A leucine flanked by glutamates, on a helix of bacterial peptidyl-tRNA hydrolase, marked the centre of the site covered by a 63-residue minibinder. All structures were predicted, and all changes in binding were computed from them rather than measured.

Target sequence: MDVETHDSTPGVKQVIIVNNALKLPKGKLAAQVAHAAVAAFLEADEPVQRDWLADGMPKIVLKADDEEKLLALEALAQAQAIPAYLVADAGKTVLAEGTITCLGLGPAVEDALDALTGDLKLL

Starting binder: QTRLERSVDRILDYFRRKNPARYEEYLARGDADAAVAELGKSPALRDVYLENRDLFARLFRAR

Predicted structure:
């Protein structure tokens, strides 16, 4: 008889990464993070969606130095079939349209996300 | 087009946004391998470029 049934289930989480170079005002930053969370969630498979919702939607918010890091992470995530969604802010008047403001990753297995994002600091 | 191919296209669009003169020089020259090797100079993009070199070159050539 074993006792490991529920303790062996891998945890799932979401990771949102903000382009810290943009210095967005708090309200806009919060809206972009919310956008990334919803859009990345919609890319996940239904069983992963259910597990994440049942776990209370655990998520962390990290920062990256520029949009290059976000583009790289999104490509690496897609190569591993990890849900990913890049958010752009078309309202920036000084920058070209399509400048990336944040990236949503997951929900996905925690270890896979940690491997991608473990070098990044909390926002 | 696959999700990864769209990601690579976004990276190539970024190259065009950030370095349009150099991007256009490479297009005119027809040297896709040299163009996409510029991405390997970015610490952030180096690994994704190295893992997908042929895809980057193919998608650049298609432009």
């Amino acid at each position: 008889m074993d006792v490991e049934t529920h303790d062996s289930t891998p945890g799932v989480k979401q990771v949102i990464i903000v382009n810290n170079a943009l210095k967005l005002p708090k309200g806009k930053l919060a809206a972009q993070v919310a956008h990334a969370a919803v859009a990345a969630f919609l890319e996940a498979d239904e069983p992963v969606q259910r597990d994440w919702l049942a776990d209370g939607m655990p998520k962390i918010v990290l920062k990256a130095d520029d949009e290059e890091k976000l583009l790289a992470l999104e490509a690496l995530a897609q190569a591993q079939a990890i849900p990913a969604y890049l958010v752009a802010d078309a309202g920036k008047t000084v920058l070209a349209e399509g400048t990336i403001t944040c990236l949503g990753l997951g929900p996905a297995v925690e270890d896979a996300l940690d491997a991608l994002t473990g070098d990044l600091k909390l926002l | 087009q696959t999700r990864l191919e769209r990601s690579v296209d976004r990276i190539l669009d970024y190259f065009r946004r950030k370095n349009p003169a150099r991007y256009e020089e490479y297009l005119a020259r027809g040297d896709a391998d040299a163009a996409v090797a510029e991405l390997g100079k970015s610490p952030a993009l180096r690994d994704v470029y190295l893992e997908n070199r042929d895809l980057f070159a193919r998608l650049f050539r298609a432009r």

That leucine, target L71, lay against I11 and Y14 of binder helix 1. From the same helix, R3, R10 and R17 formed salt bridges with target E43, E74 and E67, respectively. Binder helix 4 placed A44, L45 and V48 along the target helix from E68 to L76. Each candidate carried one substitution in the baseline, the best design up to that point.

As a result of S7→F, much of the predicted affinity was lost. In helix 1, the serine had hydrogen-bonded to target E74 and rested against A75. With phenylalanine, the binder could not be placed reliably, suggesting that the ring was too large for the space between the helices.

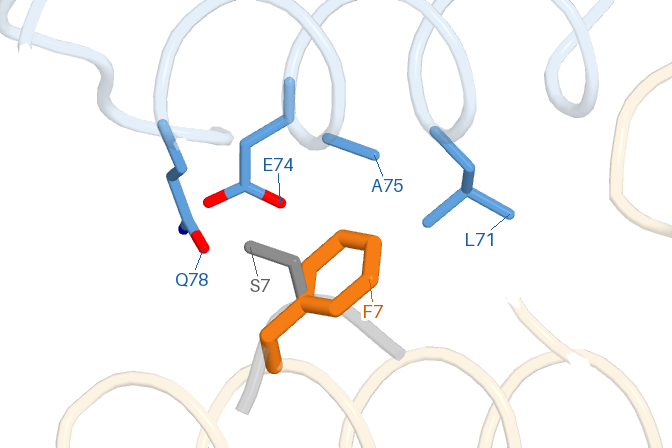
S7→F beside target L71, E74, A75 and Q78, with the old side chain in gray, the new one in orange and target residues in blue. In every panel, a dashed line is a polar contact in that particular model; the description keeps to bonds found in a majority of the models.

Carrying S42→I, the binder was predicted to bind the target more readily. This loop residue exchanged a hydrogen bond to target E68 for packing against the same glutamate, whose methylene groups can support a nonpolar neighbour. Binder R17 also gained packing against target G98, and binder K18 a salt bridge with target E67, so the benefit may have been partly indirect. This candidate became the baseline.

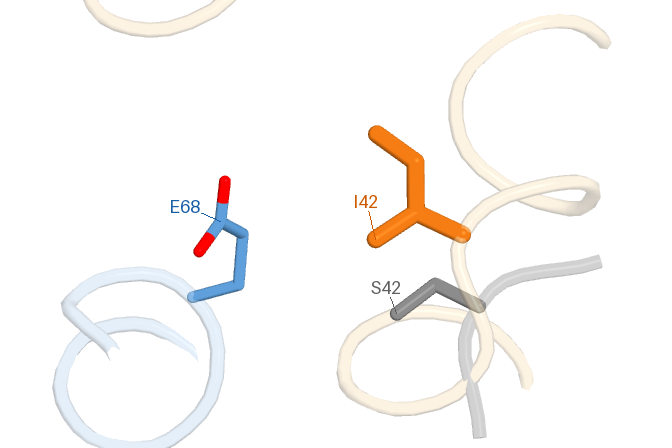
S42→I beside target E68.

For I11→L, the modelled consequence was far weaker binding. Either isomer contacted target L71 from helix 1, but the new R17 packing and K18 salt bridge disappeared, and binder V48 lost target A72. The branching of isoleucine may have seated the helix in a way that leucine, although equally large, could not.

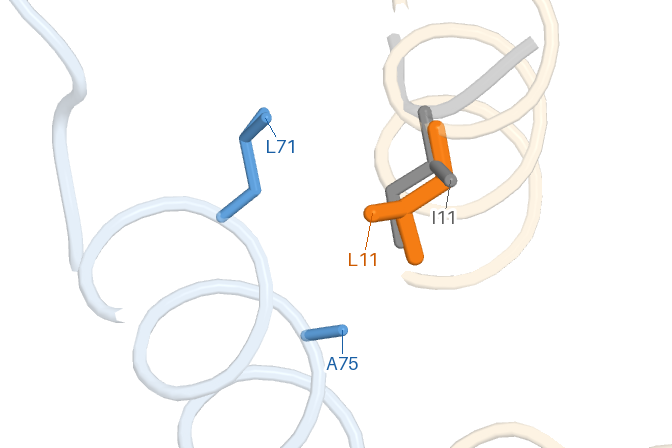
I11→L beside target L71 and A75.

When it came to R17→E, predicted binding got worse. The helix 1 arginine had paired with target E67 and both packed against G98 and hydrogen-bonded to its backbone. Glutamate held no stable contact, probably because it faced a like charge and could not donate that hydrogen bond. New packing of binder L4 against target A79 did not compensate.

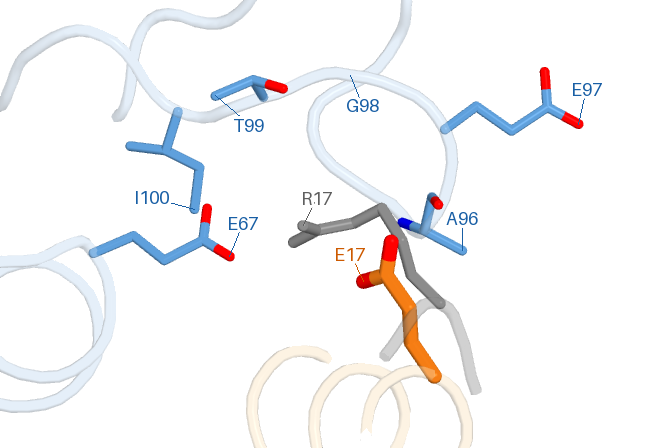
R17→E beside target E67 and residues A96 to I100.

Binding was evaluated for I11→W, which hurt it severely in the model. Isoleucine had sat against target L71, whereas tryptophan left the binder without a dependable placement. Together with the leucine result, this suggested a site sensitive to both size and shape.

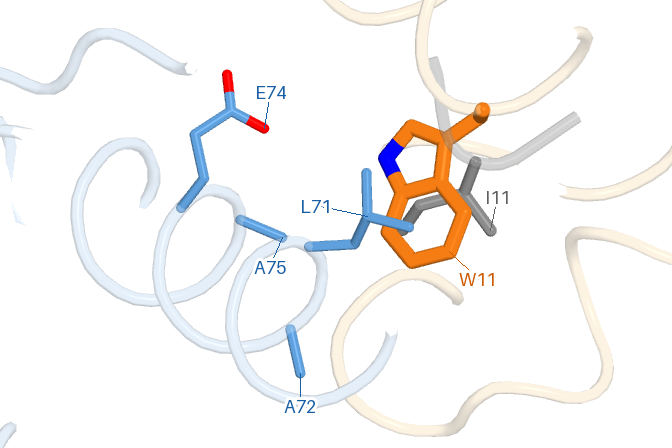
I11→W beside target L71, A72, E74 and A75.

As a result of L45→F, computed affinity was neither appreciably gained nor lost. The larger helix 4 side chain kept target E68 and A72 and also reached L71, while binder L4 met target A79. Binder I42 and V48, however, lost target E68 and A72, respectively, which may have offset these gains. Leucine was retained.

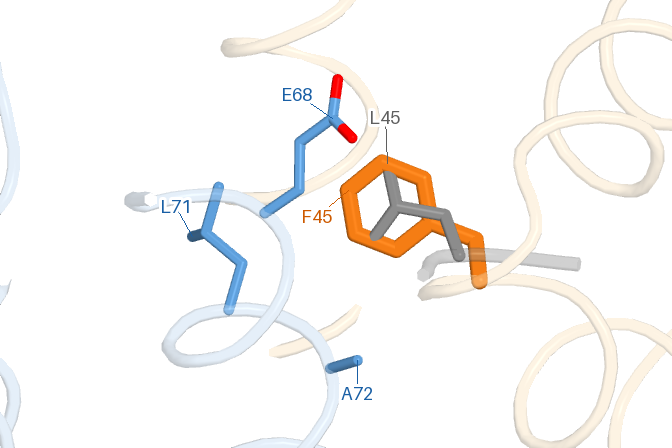
L45→F beside target E68, L71 and A72.

With R3→L, the binder was expected to bind less readily. Near the start of helix 1, leucine preserved the arginine's packing against target Q78 but could not replace its salt bridge with E43. The missing charge was the likely cause.

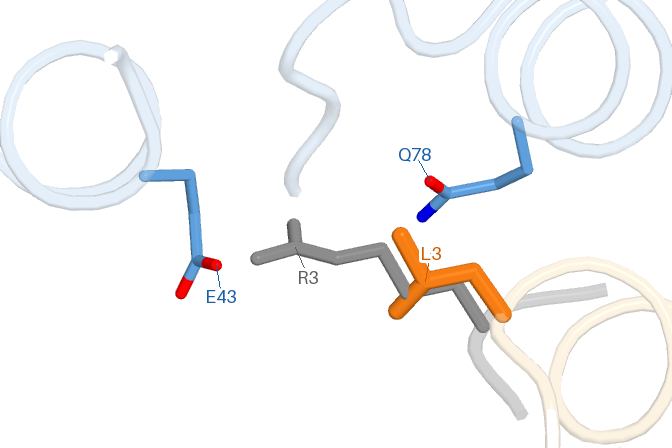
R3→L beside target E43 and Q78.

The predicted consequence of A44→K was weaker binding. In helix 4, alanine had touched only target E68; lysine extended to D66 and K69 as well and formed a salt bridge with D66, while binder L45 lost target E68. An exposed ion pair may have been too little to repay the disturbed packing and the approach to the positive charge of target K69.

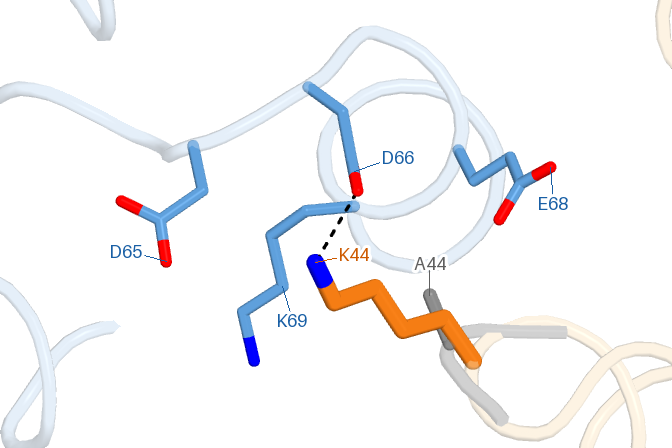
A44→K beside target D65, D66, E68 and K69.

In the case of S7→Y, modelled binding got far worse. Tyrosine replaced the hydrogen bond to target E74 with one to the L71 backbone and pressed against L71, E74, A75 and L86, but the binder shifted. Although binder R3 found target E74, I82 and A84, binder R10 lost its salt bridge with E74, I11 its packing against L71, and Y14 its hydrogen bond to E68. As with phenylalanine, a ring here appeared incompatible with the original arrangement.

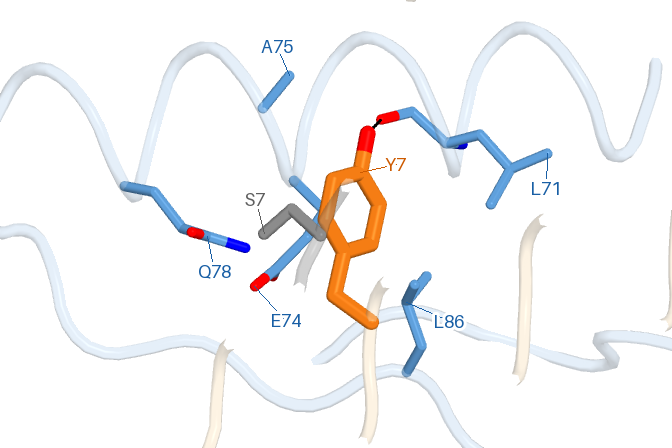
S7→Y beside target L71, E74, A75, Q78 and L86.

Binding was computed for R17→N, which weakened it. Asparagine maintained none of the arginine's contacts with target E67 and G98; elsewhere, binder V48 lost target A75 and binder L4 gained target A79. Because a neutral residue also fared worse, repulsion alone seemed not to explain the glutamate result, and the reach and positive charge of arginine probably mattered.

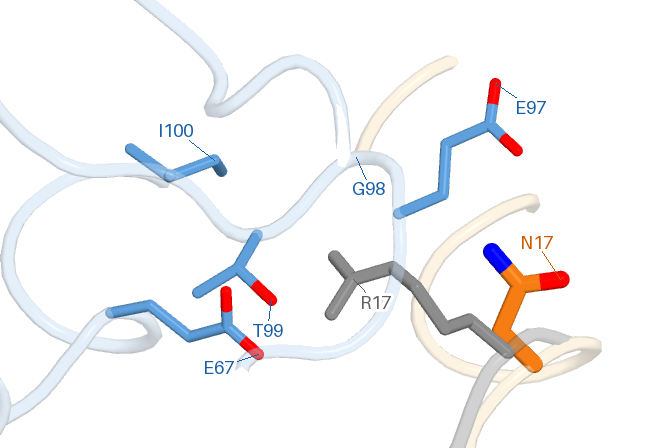
R17→N beside target E67 and residues E97 to I100.

As a result of R3→F, predicted affinity was lost. Like leucine, phenylalanine stayed against target Q78 and gave up the salt bridge with E43. Neither aliphatic nor aromatic bulk appeared to stand in for the charge.

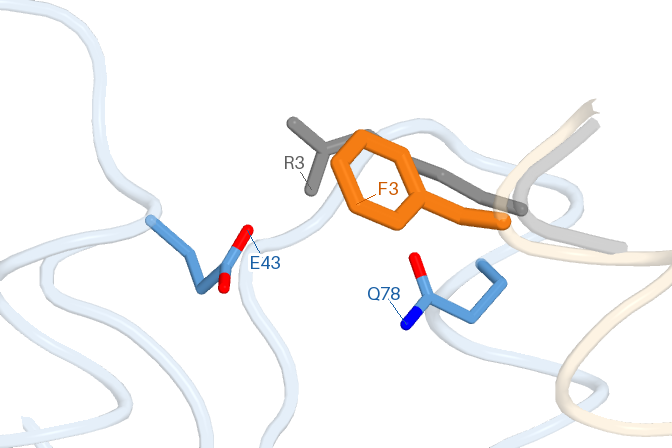
R3→F beside target E43 and Q78.

Bearing L45→M, the binder was predicted to bind much as before. Methionine added target L71 to the contacts with E68 and A72, and binder L4 reached target Q78 and A79. In exchange, binder R17 and I42 lost their packing against target G98 and E68, and binder K18 its salt bridge with target E67. Gains and losses again seemed to balance, and the baseline was unchanged.

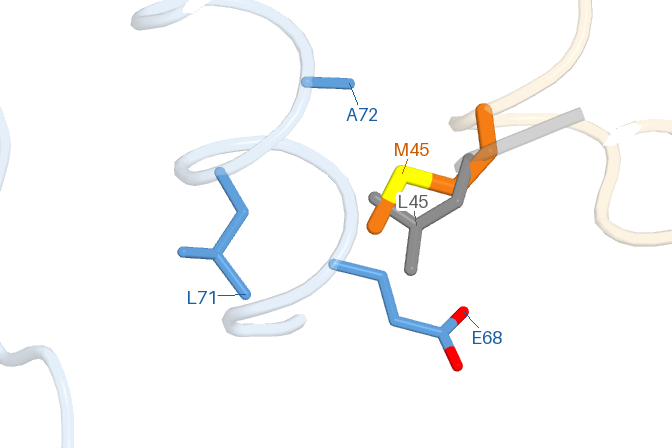
L45→M beside target E68, L71 and A72.

For S7→A, the computed consequence was improved binding. Alanine gave up the hydrogen bond to target E74, stayed against A75 and added Q78. A methyl group plausibly suited a gap too narrow for aromatic rings, and the preference of alanine for helices may also have helped. The substitution joined S42→I in the baseline.

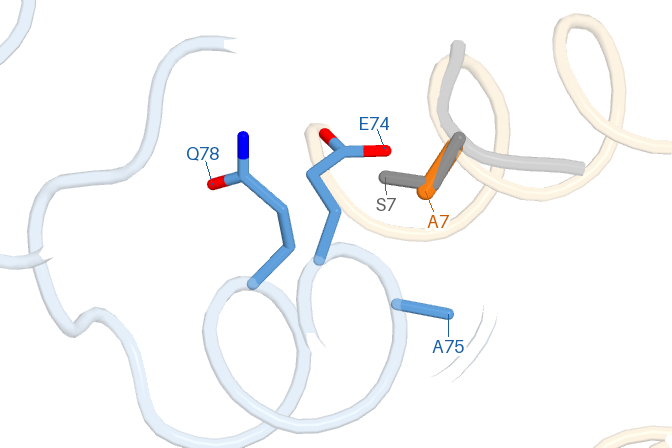
S7→A beside target E74, A75 and Q78.

When it came to D47→E, predicted binding stayed about where it was. The helix 4 aspartate had no persistent partner on the target, and the longer glutamate only grazed L76, consistent with a position at the rim of the interface. The substitution was not kept.

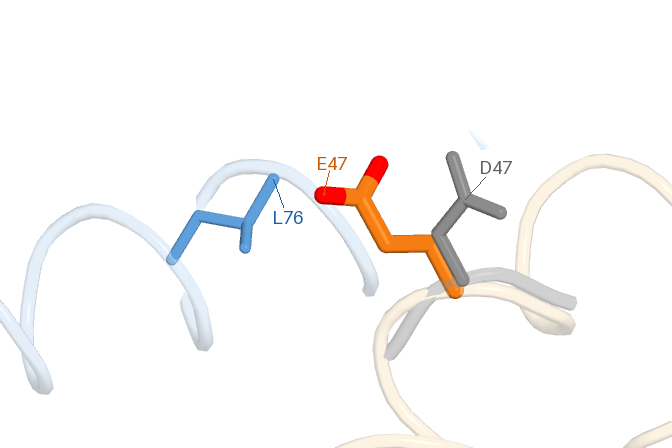
D47→E beside target L76.

Binding was evaluated for L45→F on the baseline containing A7, and in the model it was neither clearly helped nor hurt. Here leucine already touched target E68, L71 and A72, so the ring found no new partner. Binder L4 gained target Q78, while binder A7, R17 and I42 lost packing against target Q78, G98 and E68, respectively. Leucine again stayed.

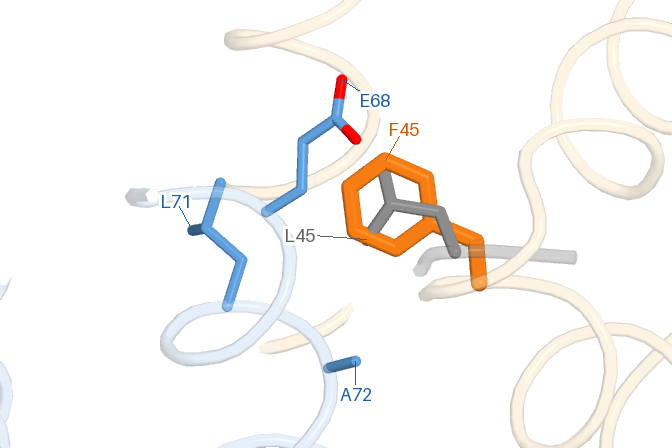
L45→F beside target E68, L71 and A72.

As a result of V48→S, predicted affinity fell steeply. From helix 4, valine had covered a nonpolar patch formed by target A72, A75 and L76, whereas serine offered only a hydrogen bond to the A72 backbone. Binder R3 and L4 gained packing against target E43 and Q78, and binder R17 lost it against target G98. Uncovering the patch was probably the main cost.

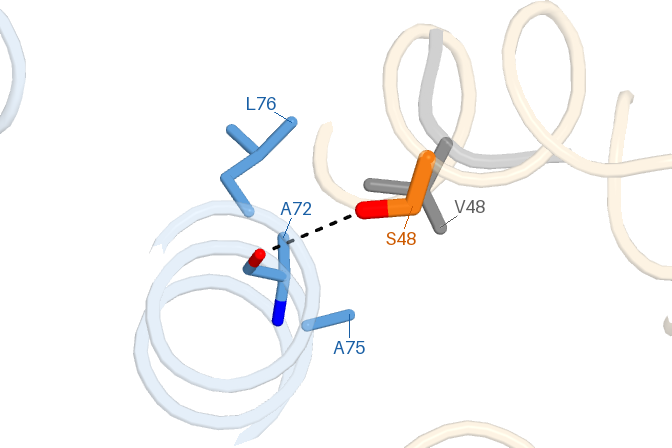
V48→S beside target A72, A75 and L76.

With Y14→A, the binder was expected to engage the target less readily. The helix 1 tyrosine had spanned target E67, E68 and L71 and hydrogen-bonded to E68; alanine scarcely reached E67 and L71. Binder K18 paired with target E68 and binder L4 met target A75, while binder A7 lost target Q78. These adjustments apparently could not replace the ring and its hydroxyl.

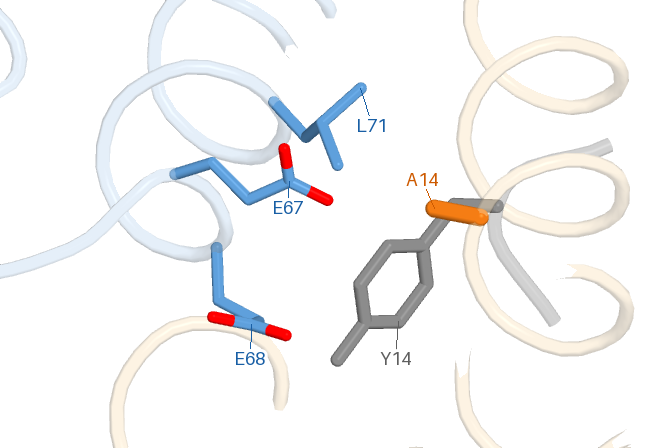
Y14→A beside target E67, E68 and L71.

The best design overall combined S42→I and S7→A. It was predicted to bind better than the starting binder, and its interface was modelled with confidence.

Final binder: QTRLERAVDRILDYFRRKNPARYEEYLARGDADAAVAELGKIPALRDVYLENRDLFARLFRAR

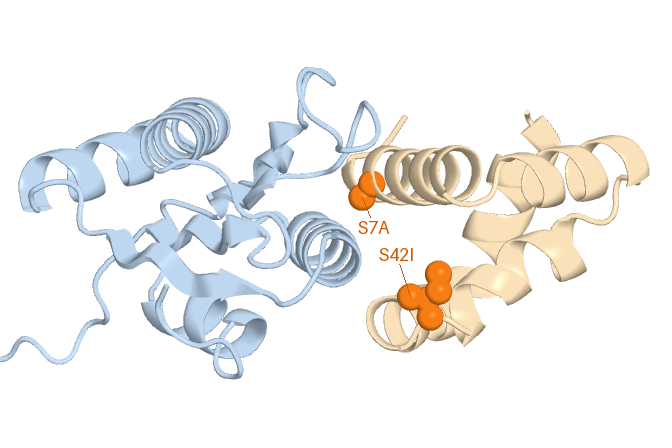
The whole final complex, with the target in pale blue, the binder in pale orange and the side chains from S7→A and S42→I as orange spheres.

Overall, the predictions favored a closely fitted nonpolar centre bordered by positive charge. In the centre, the binder did best with isoleucine at position 11 against target L71, valine at 48 over target A72, A75 and L76, and tyrosine at 14 across target E67, E68 and L71. A small alanine suited binder position 7, and isoleucine was preferred to serine at 42. Around these, binder R17 and K18 paired with target E67, and binder R10 with target E74, although R10 and K18 were never varied. Arginine was also favored at binder position 3, even though its salt bridge with target E43 was absent from the final model.

Binder position 45 accepted leucine, methionine or phenylalanine, and position 47 either acidic residue. The predictions argued against aromatic rings at binder position 7, leucine or tryptophan at 11, truncation at 14, lysine in place of alanine at 44, a small polar residue at 48, and removal of the arginine at 3 or 17.